# Mutating a minibinder against a DUF4424 domain-containing protein

The target is a DUF4424 domain-containing protein from Xanthomonadaceae.

Target sequence: MSASVPAPSSGANTHVHGQGAALDVRFAYDPDQQALRVDYKLRNVGTAALAVFDRGDRHAVASGRQKVGAIVPPAWRDQAGDVTLSHLALPLADPAPTAPVRSLALKLAPGVESSGRFAFAVPGLQAPRRLRWCLGVAAFADTDFDTPERVGALEIWRASYAVSERQQMLCTPWFDVARGAFEA

Starting binder sequence: SESESGRPFTLEEMRAFAREHRDAILAHPDDQEGRQALFLSFPPRSEEREIAFQMYQYARRHGLELADFLE

The predicted pose of the binder on its target:
Amino acid sequence: MSASVPAPSSGANTHVHGQGAALDVRFAYDPDQQALRVDYKLRNVGTAALAVFDRGDRHAVASGRQKVGAIVPPAWRDQAGDVTLSHLALPLADPAPTAPVRSLALKLAPGVESSGRFAFAVPGLQAPRRLRWCLGVAAFADTDFDTPERVGALEIWRASYAVSERQQMLCTPWFDVARGAFEA
Amino acid sequence: SESESGRPFTLEEMRAFAREHRDAILAHPDDQEGRQALFLSFPPRSEEREIAFQMYQYARRHGLELADFLE
Repeated sequence: MSASVPAPSSGANTHVHGQGAALDVRFAYDPDQQALRVDYKLRNVGTAALAVFDRGDRHAVASGRQKVGAIVPPAWRDQAGDVTLSHLALPLADPAPTAPVRSLALKLAPGVESSGRFAFAVPGLQAPRRLRWCLGVAAFADTDFDTPERVGALEIWRASYAVSERQQMLCTPWFDVARGAFEA
Repeated sequence: SESESGRPFTLEEMRAFAREHRDAILAHPDDQEGRQALFLSFPPRSEEREIAFQMYQYARRHGLELADFLE
């Protein structure tokens, strides 16, 4: 026995390219706890600012469930053991809920990178077959964002619902749980 | 199948679960780390972890806190 479970030395890594964005992701999965840790770095490699949707929503902030600028737990979806984790700009539900939520975004200037991490306890009565993570990003346009707040070096903006239609999704390949590796 | 791996729990089941696990819900802050710590306090592949996740999803959709299930 040589490796510590809390920090496996052989964590799986992948790189995701998008329009103006480069994303490096590391998964560390613990099968005994059925828990995933994700570490990531997103770099703006374009010429326009990006909006990055890993910062939750205004409703959670207003109700005290989240601090402005916090990395939040992802949404998830399980399709026959294929679990997708997502951080994204939320659309307005149809029909609209009584207390609709507005996504918060990190504004990321050209040439700047943002690091983040989160843990995810995987639900389900069966072990997952595969895991992936998707991060929504969009070009920052002043007409689609309002209510800026600065938290340290972070610039956090409230997004319009329209952004959900134009965000690009930066998704890892599937991580095969049994192999402990990303699929090629 | 559904977007979740288990059967949907009813709101009454969620409230009963919250009452049964009141101390755990109240002991964890309702933020990123606290919510994950709560989920991890239940065994993997357990009904308890599954109910806790469904409560969280319900709360997110309806602008509620987990403590709101305690009425």

All structures here, and all effects on binding, are computed predictions rather than measurements.

## 1. p.Glu65Met

The binder loop mutation p.Glu65Met is predicted to improve binding. Glu65 rests against target Arg65, whereas the uncharged methionine lies against target Gly64. The contacts do not explain why giving up an acid beside an arginine helps. This candidate becomes the best design so far.

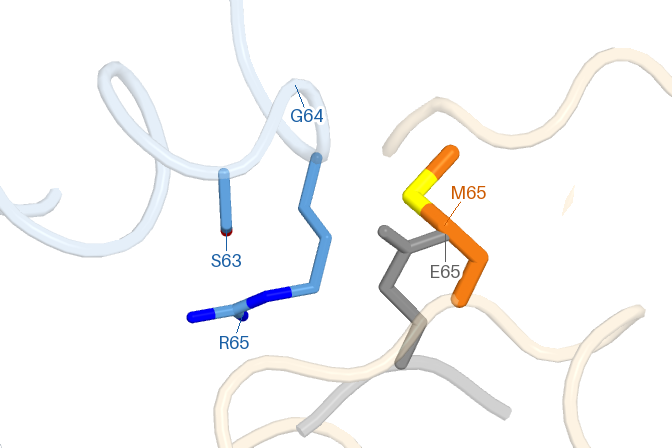
Binder p.Glu65Met, with the old side chain in gray, the new one in orange, and target Ser63, Gly64 and Arg65 in blue. The close-ups each come from a single predicted structure, whose polar contacts are dashed; the text counts only contacts that most of the models share.

## 2. p.Glu50Arg

In binder helix 3, p.Glu50Arg is expected to reduce affinity and is dropped. Glu50 hydrogen-bonds to the backbone of target Gly124 and touches both Gly124 and Leu125, while arginine keeps only the Leu125 contact. Its side chain cannot accept a hydrogen bond as glutamate's can, which may explain the loss.

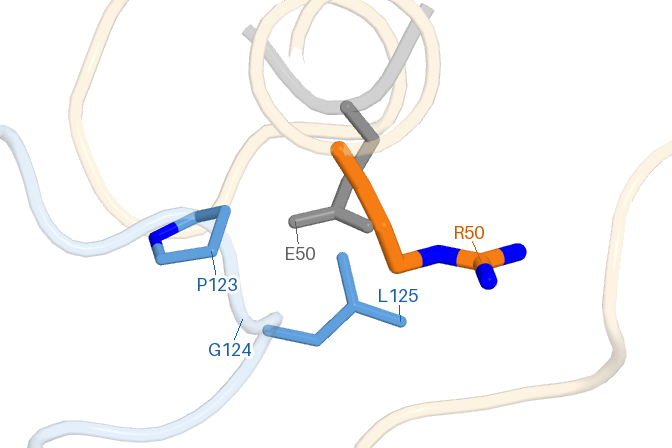
Binder p.Glu50Arg with target Pro123, Gly124 and Leu125.

## 3. p.Arg49Phe

Also in helix 3, p.Arg49Phe is predicted to impair binding severely. Binder Arg49 hydrogen-bonds to the backbone of target Gln33, Gln34 and Val122. A phenyl ring cannot supply those bonds, which probably explains why the candidate has no reliable placement on the target. Arg49 stays.

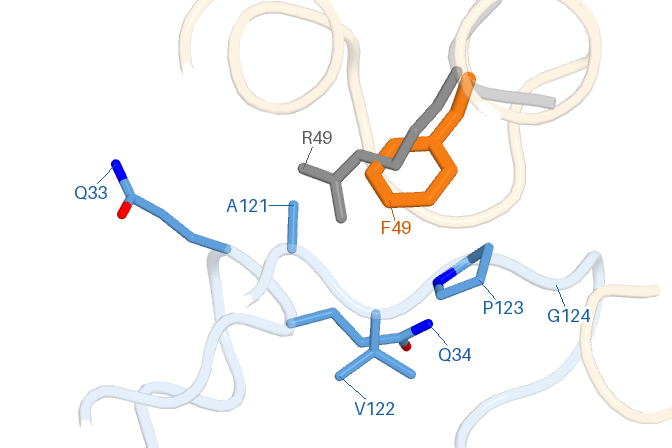
Binder p.Arg49Phe, overlaid on the earlier pose, with target Gln33, Gln34 and Val122.

## 4. p.Gln36Trp

The helix 2 mutation p.Gln36Trp is expected to reduce affinity greatly and is discarded. Binder Gln36 fits against target Ala119 and Phe120 and hydrogen-bonds to the Ala121 backbone. With tryptophan the binding mode becomes uncertain, perhaps because the rigid ring is too large to sit so near the target strand.

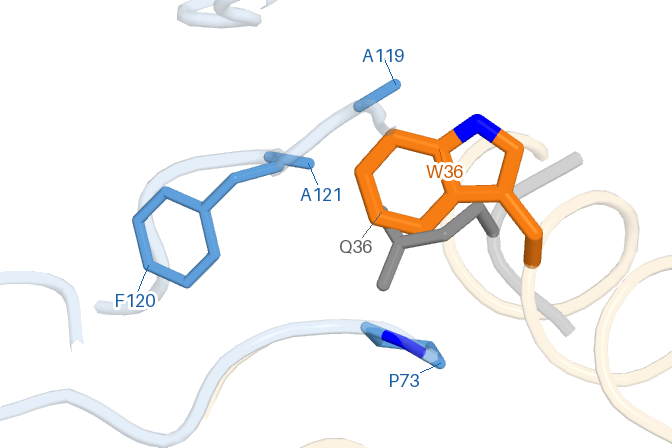
Binder p.Gln36Trp with target Pro73, Ala119, Phe120 and Ala121.

## 5. p.Leu40Lys

A turn further along helix 2, p.Leu40Lys is predicted to impair binding. Binder Leu40 touches target Ala121, whereas lysine reaches target Ala35 instead. Trading a nonpolar contact with the strand for a charged side chain seems unfavorable, and the mutation is not kept.

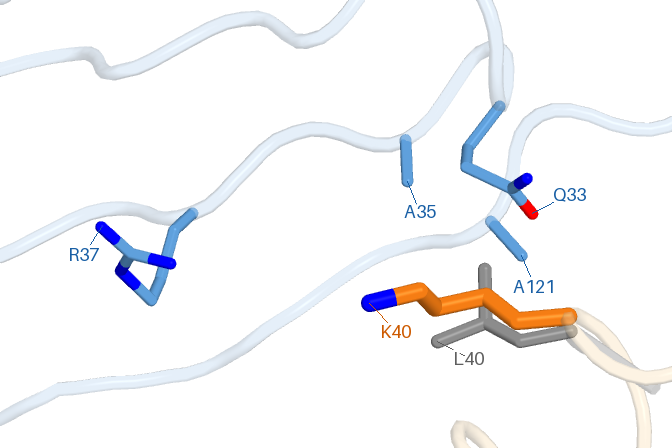
Binder p.Leu40Lys with target Gln33, Ala35, Arg37 and Ala121.

## 6. p.Arg60Gln

In helix 3, p.Arg60Gln is expected to enhance affinity. Binder Arg60 sits close to target Arg65, another positive charge, so the neutral glutamine, which only grazes it, probably relieves repulsion. Binder Asp31 now touches that arginine, and binder Gln32 forms a backbone-to-backbone hydrogen bond with it. Meanwhile, binder Gln36 trades target Ala119 for Pro73, and binder Met65 leaves target Gly64. The mutation is carried forward.

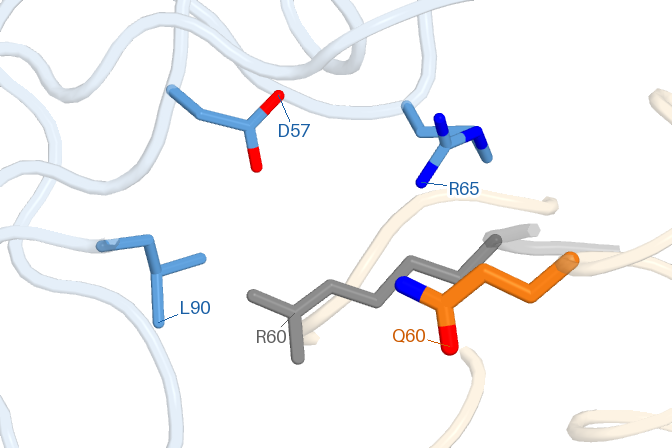
Binder p.Arg60Gln with target Asp57, Arg65 and Leu90.

## 7. p.Glu50Arg

Applied to the new best design so far, p.Glu50Arg is again predicted to impair binding. The hydrogen bond to target Gly124 disappears as before, and nearby packing rearranges without making up for it. The repeat supports a role for that bond, so binder Glu50 remains.

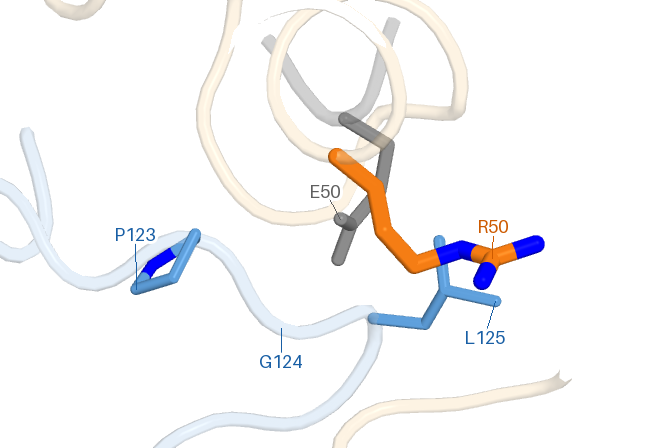
Binder p.Glu50Arg beside target Pro123, Gly124 and Leu125.

## 8. p.Ser5Phe, p.Asp31Asn and p.Pro44Lys

Together, the loop mutations p.Ser5Phe, p.Asp31Asn and p.Pro44Lys are expected to reduce affinity sharply. Beforehand, binder Ser5 skims target Gly124 and Leu125, Asp31 meets target Arg65, and Pro44 lies against target Gln33 and Gln34. The candidate cannot be positioned with confidence. Losing proline's rigidity could contribute, but no mutation can be singled out, and none is kept.

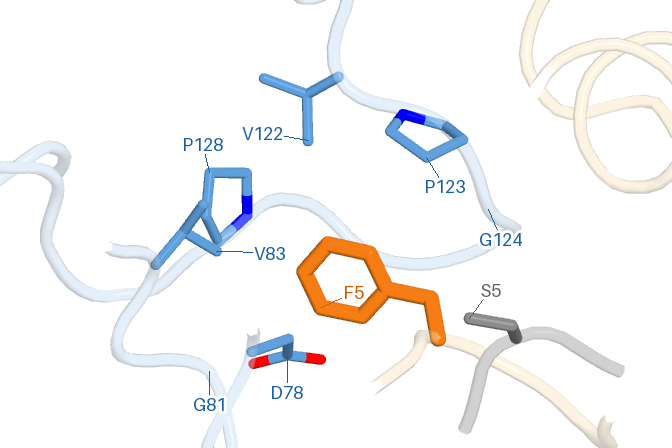
Binder p.Ser5Phe with target Asp78, Val122, Pro123 and Gly124.

## 9. p.Phe39Trp

In helix 2, p.Phe39Trp is predicted to impair binding greatly and is set aside. Binder Phe39 only brushes target Ala121, and the tryptophan candidate yields no dependable complex. With so little contact to lose, the likelier problem is fitting a larger ring among the existing neighbors.

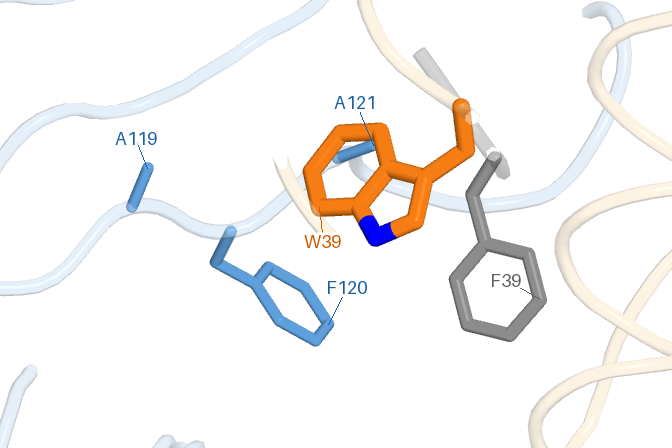
Binder p.Phe39Trp with target Ala119, Phe120 and Ala121.

## 10. p.Gly6Asp, p.Arg35Phe and p.Leu40Ala

Combining p.Gly6Asp in a loop with p.Arg35Phe and p.Leu40Ala in helix 2 is expected to reduce affinity severely. In the best design so far, Gly6 has no consistent partner, Arg35 lies near target Arg65, and Leu40 touches target Ala121. Although a like-charge pairing is removed, no convincing bound arrangement emerges. The individual effects cannot be separated, and the set is dropped.

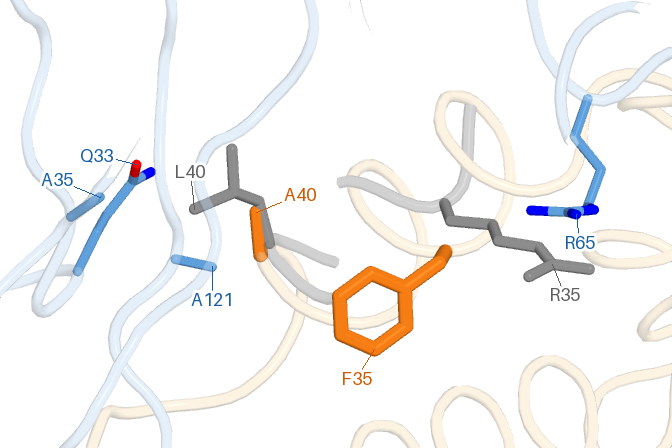
Binder p.Arg35Phe and p.Leu40Ala, overlaid on the earlier pose, with target Gln33, Ala35, Arg65 and Ala121.

## 11. p.Glu2Ser

Near the binder's N terminus, p.Glu2Ser leaves predicted binding essentially unchanged. Glu2 makes no lasting contact, while serine hydrogen-bonds to the backbone of target Asp78. A bond from a presumably mobile tail may be worth little. The best design so far stands.

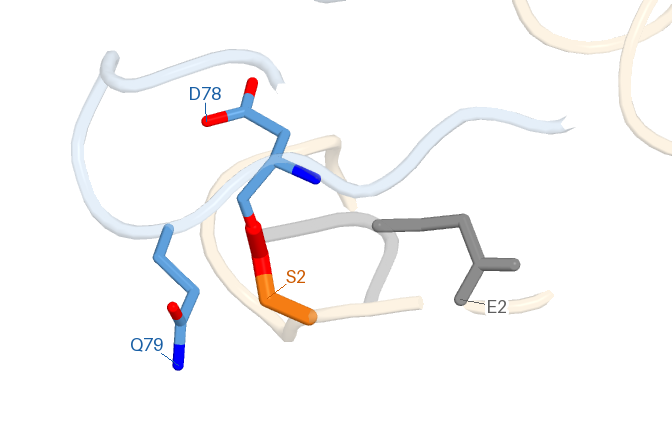
Binder p.Glu2Ser with target Asp78 and Gln79.

## 12. p.Glu2Ser, p.Phe39Trp and p.Leu40Ala

Joining p.Glu2Ser with the helix 2 mutations p.Phe39Trp and p.Leu40Ala is predicted to improve binding, and all three are carried forward. Where Phe39 hardly reached the target, Trp39 lies against target Phe120 and Ala121 and hydrogen-bonds to the Ala121 backbone. Binder Ala40 retains little of leucine's contact there, and Ser2 has no steady partner. Binder Gln36 gains hydrogen bonds to the backbone of target Ala119 and Phe120 but leaves target Pro73. Binder Arg45 and Phe53 lose contact with target Ala127 and Ala121, respectively.

Because p.Phe39Trp alone fares poorly and p.Glu2Ser alone is neutral, a plausible reading is that the small Ala40 makes room for the indole ring. The predicted gain still belongs to the combination.

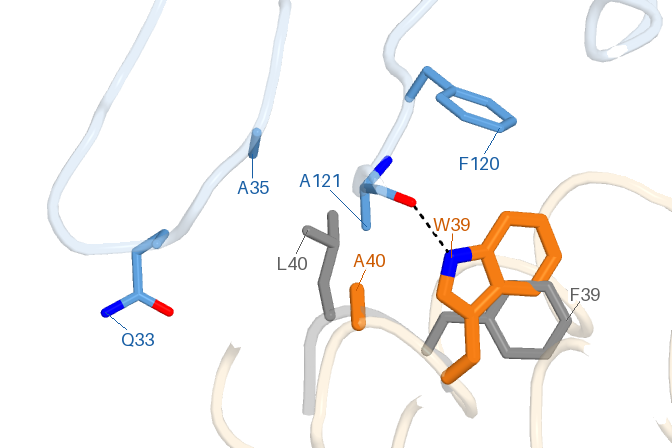
Binder p.Phe39Trp and p.Leu40Ala with target Gln33, Ala35, Phe120 and Ala121.

## 13. p.Gly6Asp

With p.Gly6Asp in the binder's N-terminal loop, affinity is expected to stay about the same. Gly6 now grazes target Leu125. Aspartate hydrogen-bonds to that residue's backbone but also approaches target Asp78, so repulsion may cancel the benefit. The mutation is not adopted.

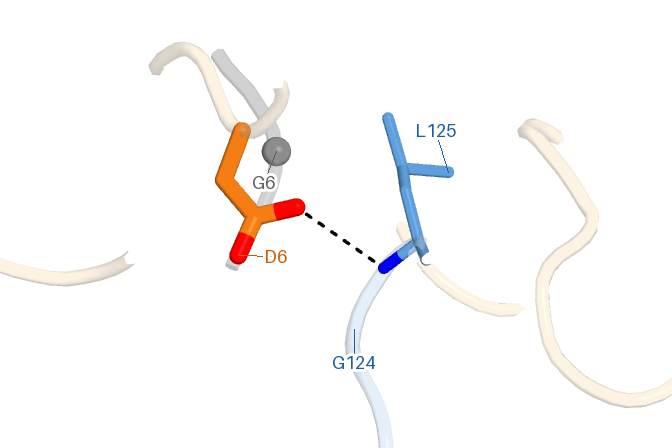
Binder p.Gly6Asp with target Gly124 and Leu125.

## 14. p.Asp31Asn

The loop mutation p.Asp31Asn makes little difference to predicted binding. Asparagine engages target Arg65 more fully than aspartate does, and binder Gln60 gains a hydrogen bond to that arginine while binder Met65 loses contact with it. These exchanges may balance out. Binder Asp31 stays.

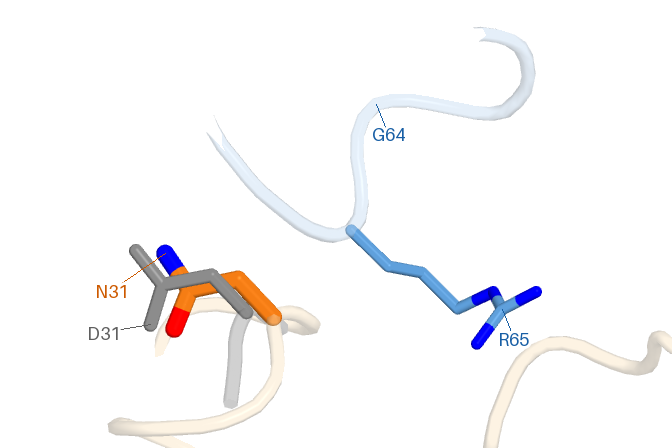
Binder p.Asp31Asn with target Gly64 and Arg65.

## 15. p.Ser3Ala, p.Ala40Val and p.Pro44Ile

A candidate carrying p.Ser3Ala, p.Ala40Val and p.Pro44Ile is predicted to impair binding severely and is discarded. Before mutation, binder Ser3 has no regular contact, Ala40 in helix 2 just reaches target Ala121, and loop residue Pro44 meets target Gln33 and Gln34. Afterward, the binder's placement is uncertain. Valine might crowd Trp39, or the loop might need proline, which candidate 8 also replaces, but neither cause is isolated.

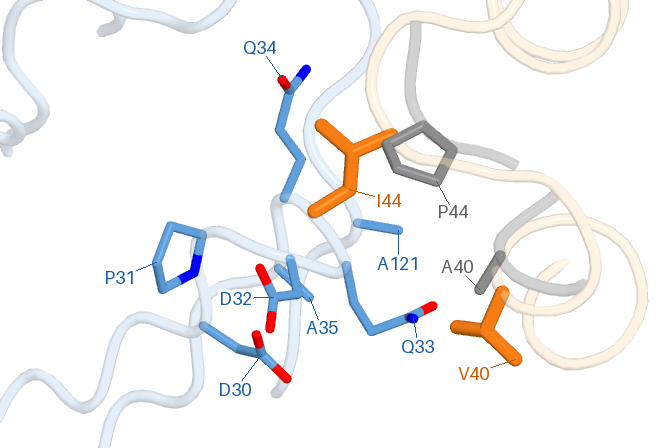
Binder p.Pro44Ile and p.Ala40Val, overlaid on the earlier pose, with target Gln33, Gln34, Ala35 and Ala121.

## 16. p.Arg45Gly, p.Arg49Met and p.Phe53Ser

The loop mutation p.Arg45Gly, with p.Arg49Met and p.Phe53Ser in helix 3, is expected to reduce affinity greatly. Binder Arg45 hydrogen-bonds to target Gln34 and lies along target Leu125 and Gln126. Arg49 bonds to the backbone of target Gln33 and Val122, and Phe53 nestles against target Trp76, Phe120 and Pro123. Removing both hydrogen-bond donors and aromatic bulk probably explains the lack of a credible complex, although each mutation's share is unknown. None is kept.

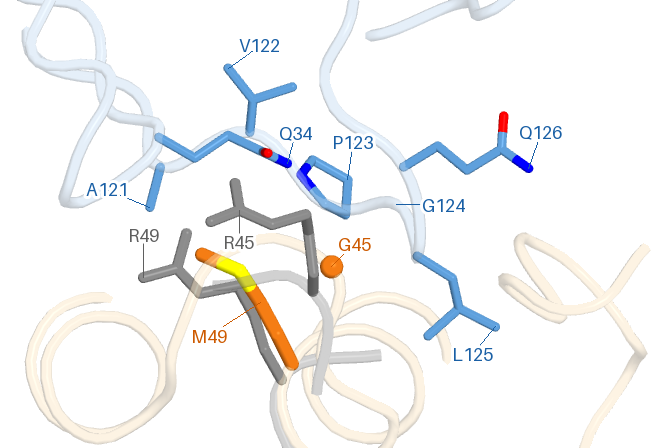
Binder p.Arg45Gly and p.Arg49Met, overlaid on the earlier pose, with target Gln34, Val122, Leu125 and Gln126.

## The resulting design

Candidate 12 is the best overall, carrying p.Glu2Ser, p.Phe39Trp, p.Leu40Ala, p.Arg60Gln and p.Glu65Met. It is predicted to bind far better than the starting design, and its interface is modelled with confidence.

Final binder sequence: SSSESGRPFTLEEMRAFAREHRDAILAHPDDQEGRQALWASFPPRSEEREIAFQMYQYAQRHGLMLADFLE

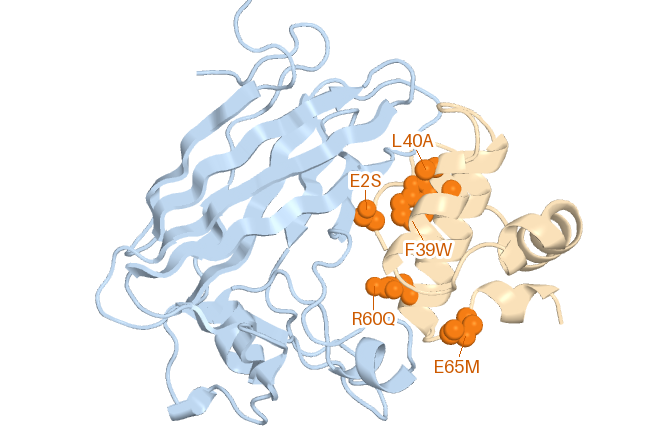
The final complex, with the target in pale blue, the binder in pale orange, and side chains that differ from the start as orange spheres.

## What this target wants from a binder

The predictions favor side chains that hydrogen-bond to the target's backbone. Binder Gln36 and Trp39 engage the target strand from Ala119 to Ala121, Arg49 bridges target Gln33 and Val122, and Glu50 bonds to target Gly124. Trp39 is favored only in a combination that includes the small Ala40.

The modelled interface also rests on aromatic Phe53 against target Trp76, Phe120 and Pro123, and on Pro44 and Arg45 beside target Gln34, though none of these is mutated alone. Near target Arg65, where binder Gln32 makes a backbone hydrogen bond, the predictions favor uncharged Gln60 and Met65.

They disfavor arginine at binder positions 50 and 60, lysine at 40, tryptophan at 36, phenylalanine at 49, and Trp39 beside Leu40. Extra hydrogen bonds from the binder's N-terminal loop bring no clear predicted gain.